# Mutations at the interface of a minibinder and a DUF370 protein

The target was a DUF370 domain-containing protein from Bacillota.

Target sequence: MYLHLGQDTVIQTKDIIGIFDLENSTISKYTREYLAKAEKEGKVVNVSMEMPKSFVLCCDRAEQITVYISQISSTTLLKRSRFMENLSNV

Starting minibinder: DPPEREEAVKIFAETEEEMIRKIKRLAPVIGSQNSIAEGEFNGERMEVRFDAKRAVATVRVNGREFRITYPPR

The predicted pose of the binder on its target:
């Protein structure tokens, strides 16, 4: 099952660890430090050039971390992931 | 706790094993004292409170509460 993060970026929902509201989560210095480290390590993917609203933390089966920064709100992304899951039950 | 909990983190899990795994991976991202994550556990509303000093996450679902210990930072 896949989740569209904007532009041409599509990820597997099974790899999603968490979906964060960017503005509220970055109030925490620990979150800012985590994102800065991920950027230095080349793990950050900016999905679009538009104003970022969310980031999605992903971990694949090989324990490789990727952080997607998206212009789509965390609330919308969560609703999309629930909708796709419900379709599989139909 | 001061931050807007609804806006900070959204967690989605259907099993306790999946929830525990995701919470353990979220801890270093959040890392702060008294942080709260929110989401769904098997379709039900879930709240997770992180205590960074004790390295414990407290999960509340439908009036039930349990604790998850994770590696300290």
């Amino acid at each position: 099952m896949y989740l569209h993060l904007g532009q041409d970026t599509v990820i597997q929902t099974k790899d999603i660890i968490g979906i964060f509201d960017l503005e509220n989560s970055t109030i925490s210095k620990y979150t800012r430090e985590y994102l800065a480290k991920a950027e230095k390590e080349g793990k950050v993917v900016n999905v679009s050039m538009e104003m970022p609203k969310s980031f999605v933390l992903c971990c694949d089966r090989a324990e490789q971390i990727t952080v997607y920064i998206s212009q789509i709100s965390s609330t919308t992304l969560l609703k999309r992931s629930r909708f796709m899951e419900n379709l599989s039950n139909v | 706790d001061p931050p807007e909990r609804e806006e900070a983190v959204k967690i989605f899990a259907e099993t306790e094993e999946e929830m525990i795994r995701k919470i353990k991976r979220l801890a270093p991202v959040i890392g702060s004292q008294n942080s709260i994550a929110e989401g769904e556990f098997n379709g039900e509303r879930m709240e997770v409170r992180f205590d960074a000093k004790r390295a414990v996450a407290t999960v509340r679902v439908n009036g039930r509460e349990f604790r998850i210990t994770y590696p300290p930072r």

All structures and binding effects described here were predicted by computation, and none was measured in an experiment.

## The first helix and the N-terminal segment

The first candidate, R25A, shortened an arginine in the binder's first helix that lay against target Cys59 and formed a salt bridge with target Glu63. It ranked worse than the starting design, which remained the reference. The complex could not be modelled reliably, plausibly because alanine supplies neither the charge nor the long aliphatic stem.

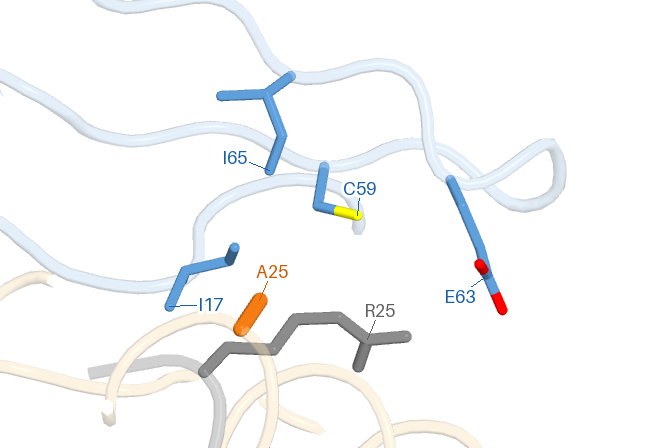
R25A near target Ile17, Cys59, Glu63 and Ile65, with the old side chain gray, the new one orange and target residues blue. The close-ups each come from a single predicted structure, whose polar contacts are dashed; only those that persist from model to model count as bonds in the text.

E4P changed a loop residue with no stable target contact, and the accompanying I30R replaced a helix residue whose backbone hydrogen-bonded to target Ser28. Predicted affinity decreased, and the binder's placement became uncertain. Charge at a nonpolar position or a stiffened loop could have been responsible.

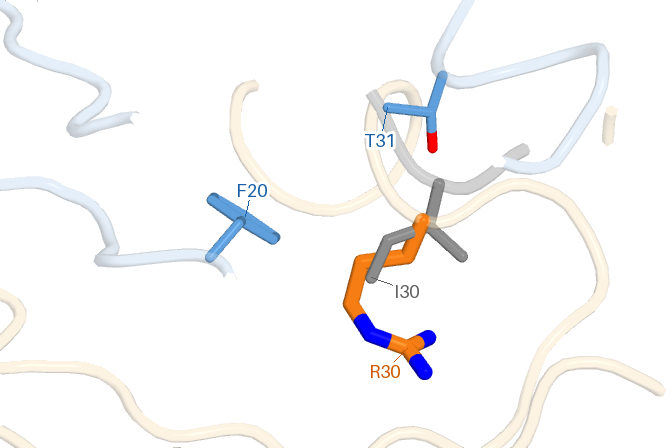
I30R beside target Phe20 and Thr31.

I11F enlarged a binder loop residue that had no consistent contact with the target. The modelled interaction got stronger, and this candidate became the reference. The new ring only grazed target Ile17 and Gly18, so direct contacts did little to explain the gain.

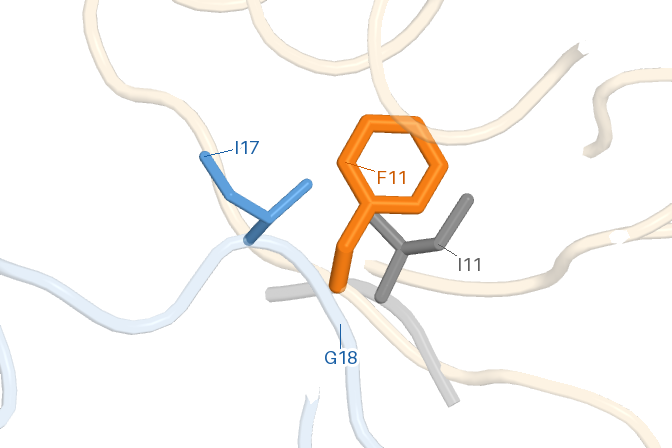
I11F with target Ile17 and Gly18.

## The interface rim and the patch around target Phe20

G31A altered a loop glycine lightly touching target Tyr30, while E44R reversed a charge in the binder's third strand that had no steady target partner. The pair ranked about the same as the reference and was not kept. Binder Ala31 still skimmed the tyrosine and Arg44 found no partner, consistent with peripheral roles.

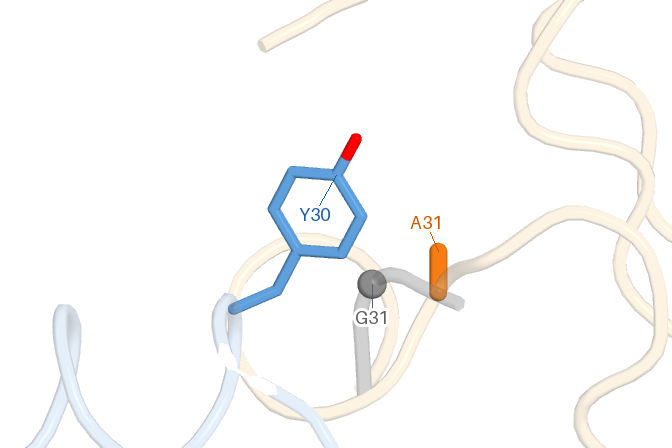
G31A next to target Tyr30.

In the binder's first strand, E7Q neutralized a glutamate in marginal contact with target Asp21 and Asn24. Predicted affinity hardly changed, and the reference stood. The glutamine made no lasting contact, binder Pro28 lost its packing with target Tyr34, and binder Arg73 lost a salt bridge to target Glu33, apparently at little net cost.

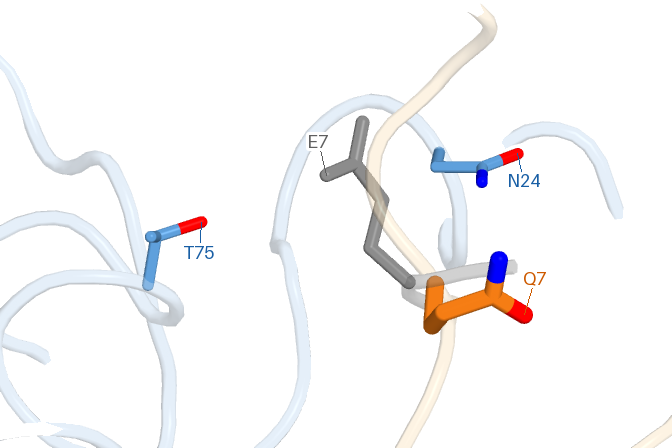
E7Q with target Asn24 and Thr75.

V9K put lysine in place of a loop valine that rested on target Gly18 and Phe20. This candidate ranked far worse, and no dependable binding geometry emerged. A long, charged side chain probably suited this nonpolar patch poorly.

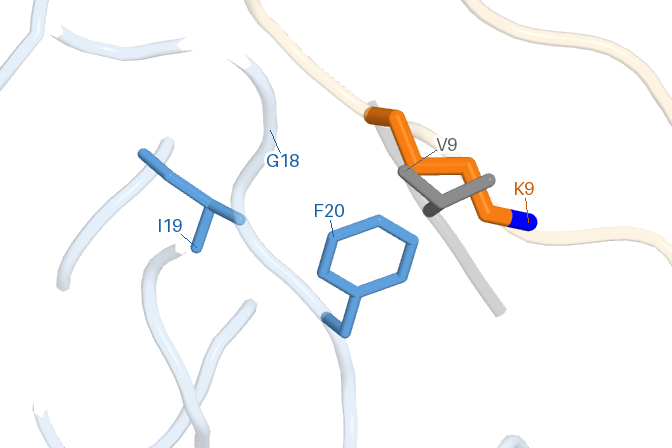
V9K beside target Gly18, Ile19 and Phe20.

E40F replaced a glutamate in the binder's second strand that formed a salt bridge with target Arg82 but also lay near the like charge of target Glu85. The modelled interaction was about as strong as before, so the mutation was not adopted. The ring lay against target Arg82, and binder Phe12 and Gln33 gained packing with target Ser81 and Tyr30, respectively, while binder Val29 lost its packing with target Phe55. New packing and relief of repulsion may have offset the losses.

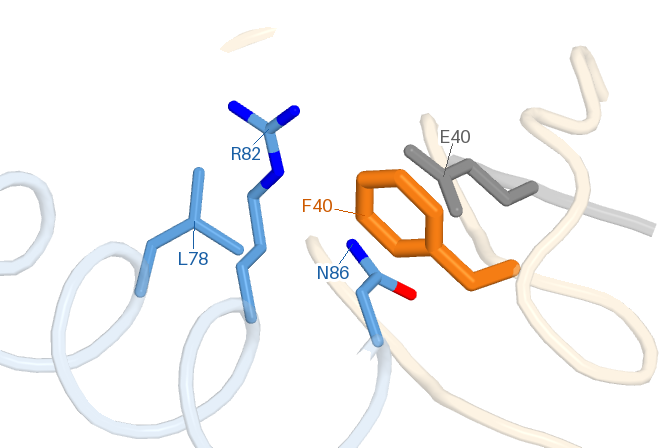
E40F among target Leu78, Arg82 and Asn86.

L26R and G31D introduced charges at a helix leucine seated on target Ile17 and Phe20 and at the glycine bordering target Tyr30. Predicted affinity decreased sharply, and the binder could not be placed with confidence. Forcing arginine against a hydrophobic surface was a likely cause, although the aspartate's effect was not separated.

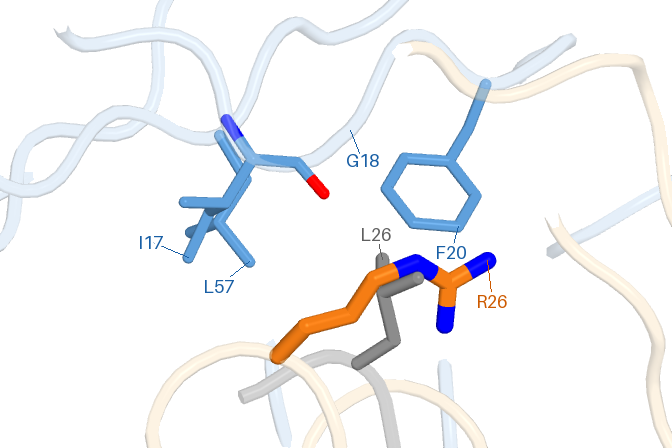
L26R with target Ile17, Gly18, Phe20 and Leu57.

V9I lengthened the valine lying on target Gly18 and Phe20. It came with K22M, at a helix lysine that hydrogen-bonded to the backbone of target Ile16 and leaned on target Ile17. Together they ranked far worse and gave no reliable complex. Crowding at binder position 9, loss of the lysine's hydrogen bond, or both could account for this.

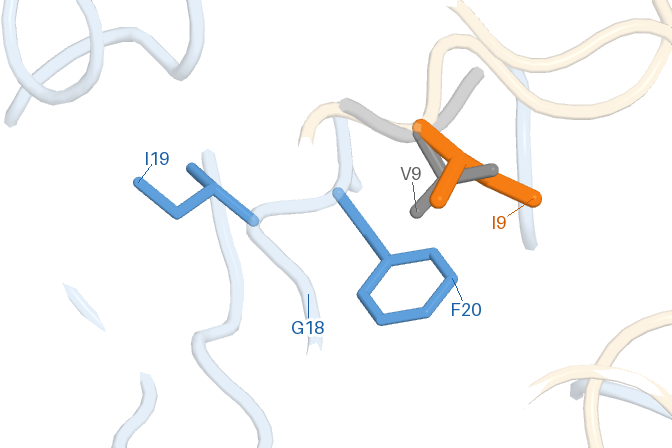
V9I near target Gly18, Ile19 and Phe20.

V9T exchanged the same valine, over target Gly18 and Phe20, for a polar residue of similar shape. The modelled interaction got weaker. Threonine still met target Phe20 and formed a backbone hydrogen bond with target Ile19, and binder Phe11 settled onto target Ile17. However, binder Ala8 and Lys10 lost their respective backbone bonds to target Asp21 and Ile19, and binder Phe12 lost its packing with target Leu78. A hydroxyl in place of a methyl may have disturbed the alignment of the two backbones.

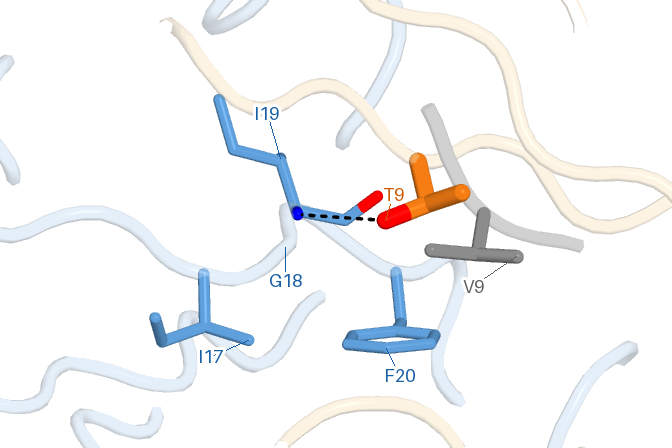
V9T alongside target Ile17, Gly18, Ile19 and Phe20.

F11S removed the ring that grazed target Ile17 and Gly18, and I30Q replaced the helix isoleucine whose backbone bonded to target Ser28. A large decrease in predicted affinity followed, leaving the I11F design as the reference. The bound arrangement was too uncertain to interpret, but both mutations traded hydrophobic side chains for polar ones, which may have loosened packing.

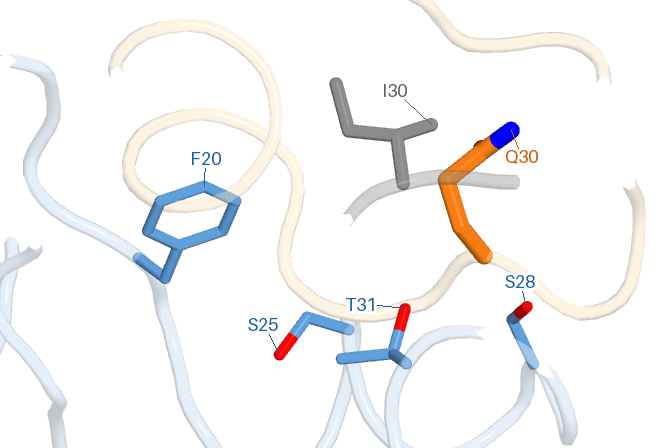
I30Q, with the variant laid onto the earlier design's pose, near target Phe20, Ser25, Ser28 and Thr31.

## The loop after the first strand and the target's C-terminal region

F12R replaced a loop phenylalanine that lay against target Leu78 and Arg82. The candidate ranked better and became the reference, now carrying I11F and F12R. The arginine hydrogen-bonded to the backbone of target Ser81 and Arg82 and rested against target Phe83. Elsewhere, binder Glu6 gained a hydrogen bond to target Asn24, and binder Gln33 met target Ser28. Arginine can donate hydrogen bonds to backbone carbonyls whereas phenylalanine cannot, which probably explained the gain.

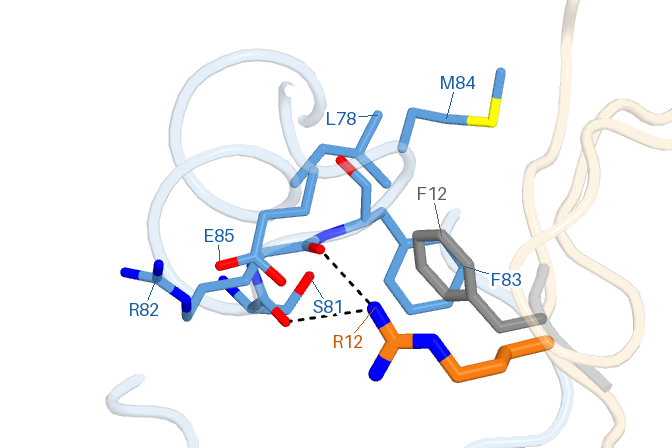
F12R with target Leu78, Ser81, Arg82 and Phe83.

V9K was then applied to this reference, where the valine still covered target Gly18 and Phe20. The modelled interaction got much weaker, with no trustworthy placement of the binder. The new hydrogen bonds from binder Arg12 apparently could not compensate for lysine on the nonpolar patch.

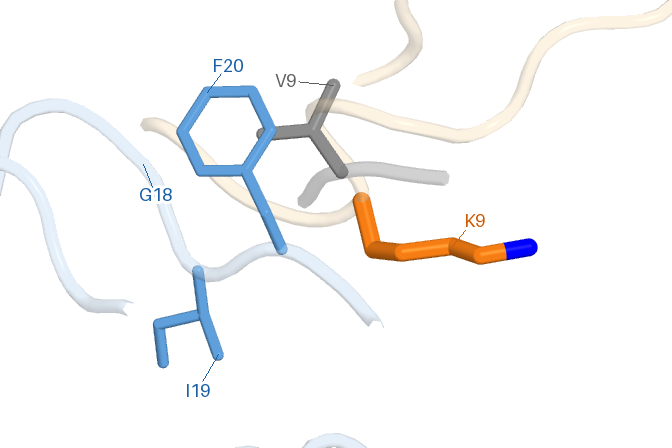
V9K near target Gly18, Ile19 and Phe20.

R12V and R25V shortened two binder arginines. The first had engaged target Phe83 and the backbone of target Ser81 and Arg82; the second had stretched across target Ile17, Cys59 and Ile65 and paired with target Glu63. The candidate ranked far worse. Binder Val12 only brushed target Leu78, and binder Val25 retained just target Ile17. Contacts from binder Glu6, Pro28 and Ile30 to target Asn24, Tyr34 and Phe20, respectively, also disappeared. Valine presumably lacked the necessary reach and polar groups, though the loss could not be apportioned between the sites.

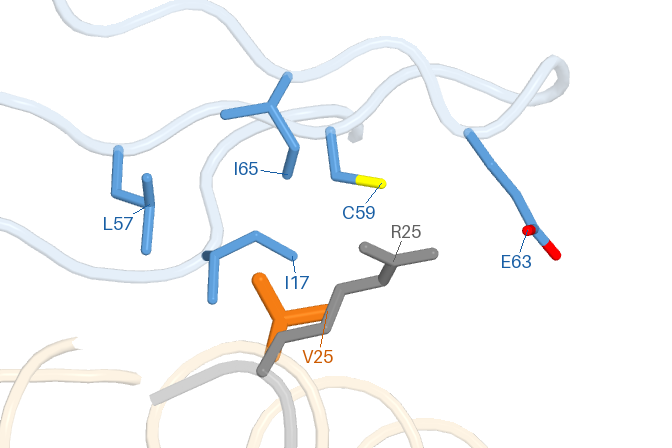
R25V among target Ile17, Leu57, Cys59, Glu63 and Ile65.

K10G removed the side chain of a loop lysine that lay on target Leu78 and Phe83 and shared a backbone hydrogen bond with target Ile19. Alongside it, G39A added a methyl group to a second-strand residue just touching target Met84. Predicted affinity increased, and both mutations entered the reference.

The new residues made only light contacts, binder Gly10 with target Ile16, Leu78 and Phe83, and binder Ala39 with target Phe83 and Met84. The binder shifted, however: its Val9 took over the backbone bond to target Ile19 while leaving target Gly18, and its Lys22 bonded to the backbone of target Lys14. Binder Glu6 and Ala8 lost their hydrogen bonds to target Asn24 and Asp21. Glycine's flexibility may have allowed a better overall fit, but neither mutation was tested alone.

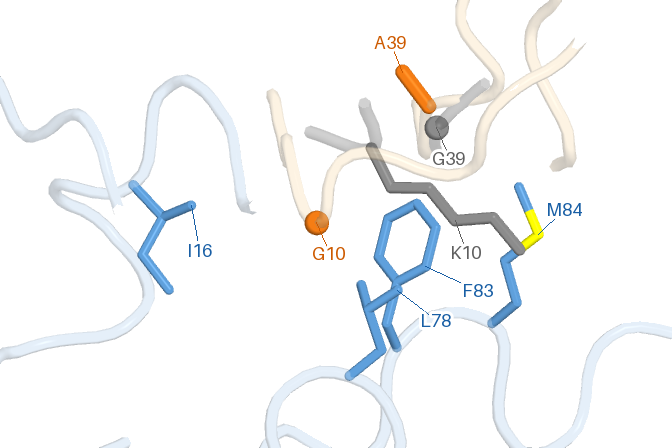
K10G and G39A, with the old binder laid onto the new pose, near target Ile16, Leu78, Phe83 and Met84.

V9W enlarged the valine that bonded to the backbone of target Ile19 and sat on target Phe20, while A39M extended the alanine bordering target Phe83 and Met84. The modelled interaction became far weaker, and the reference was retained. Tryptophan kept the backbone bond but packed against target Ile19 instead of Phe20, and methionine found no stable contact. The binder moved, bringing its Phe11 onto target Ile17 and breaking hydrogen bonds from its Arg12, Gln33 and Glu40 to target Arg82, Ser28 and Met84, respectively. Excess bulk at either site probably displaced it.

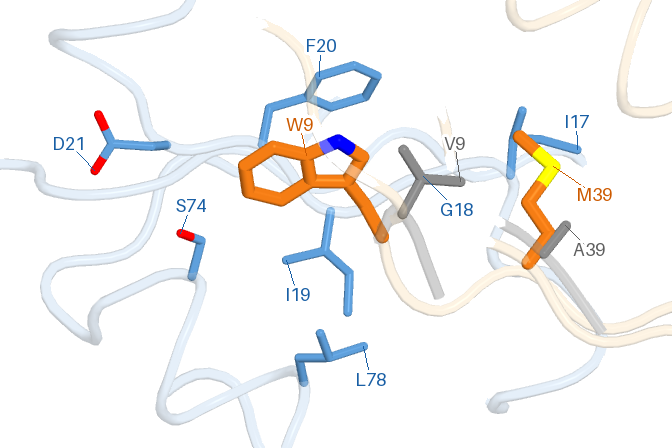
V9W and A39M with target residues including Ile17, Ile19, Phe20 and Leu78.

## The whole interface

The best design carried K10G, I11F, F12R and G39A. It ranked far better than the starting design, and its interface was predicted with confidence.

Final sequence: DPPEREEAVGFRAETEEEMIRKIKRLAPVIGSQNSIAEAEFNGERMEVRFDAKRAVATVRVNGREFRITYPPR

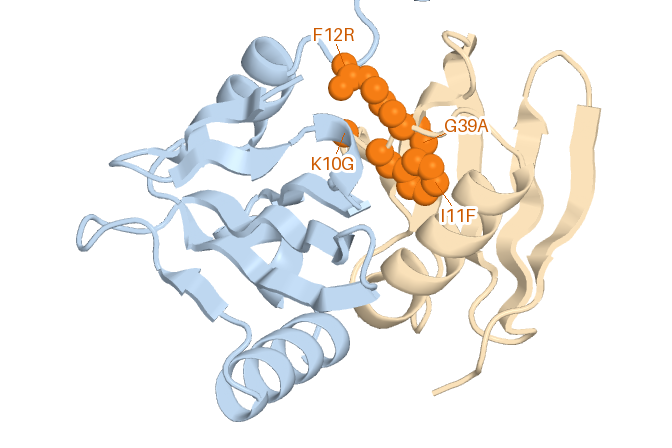
The final complex, with the target pale blue, the binder pale orange and side chains that differ from the start as orange spheres.

The predictions favored a hydrophobic center, with binder Val9, Leu26, Val29 and Ile30 gathered around target Phe20, and binder Pro28 and Val29 against target Tyr34. Binder position 9 appeared to need a compact, nonpolar side chain: lysine and threonine ranked worse alone, as did isoleucine and tryptophan when paired with other mutations. In the same loop, phenylalanine was preferred at position 11, and glycine at position 10 was favored together with alanine at strand position 39.

Around this center, the models favored long side chains with charged tips. Binder Arg12 reached the backbone of target Ser81 and Arg82, and binder Arg25 combined nonpolar packing with a salt bridge to target Glu63. Binder Lys22 similarly combined packing with a hydrogen bond, though its contribution was never isolated. The predictions argued against adding charge, polarity or bulk to the center, and against shortening the arginines that flanked it.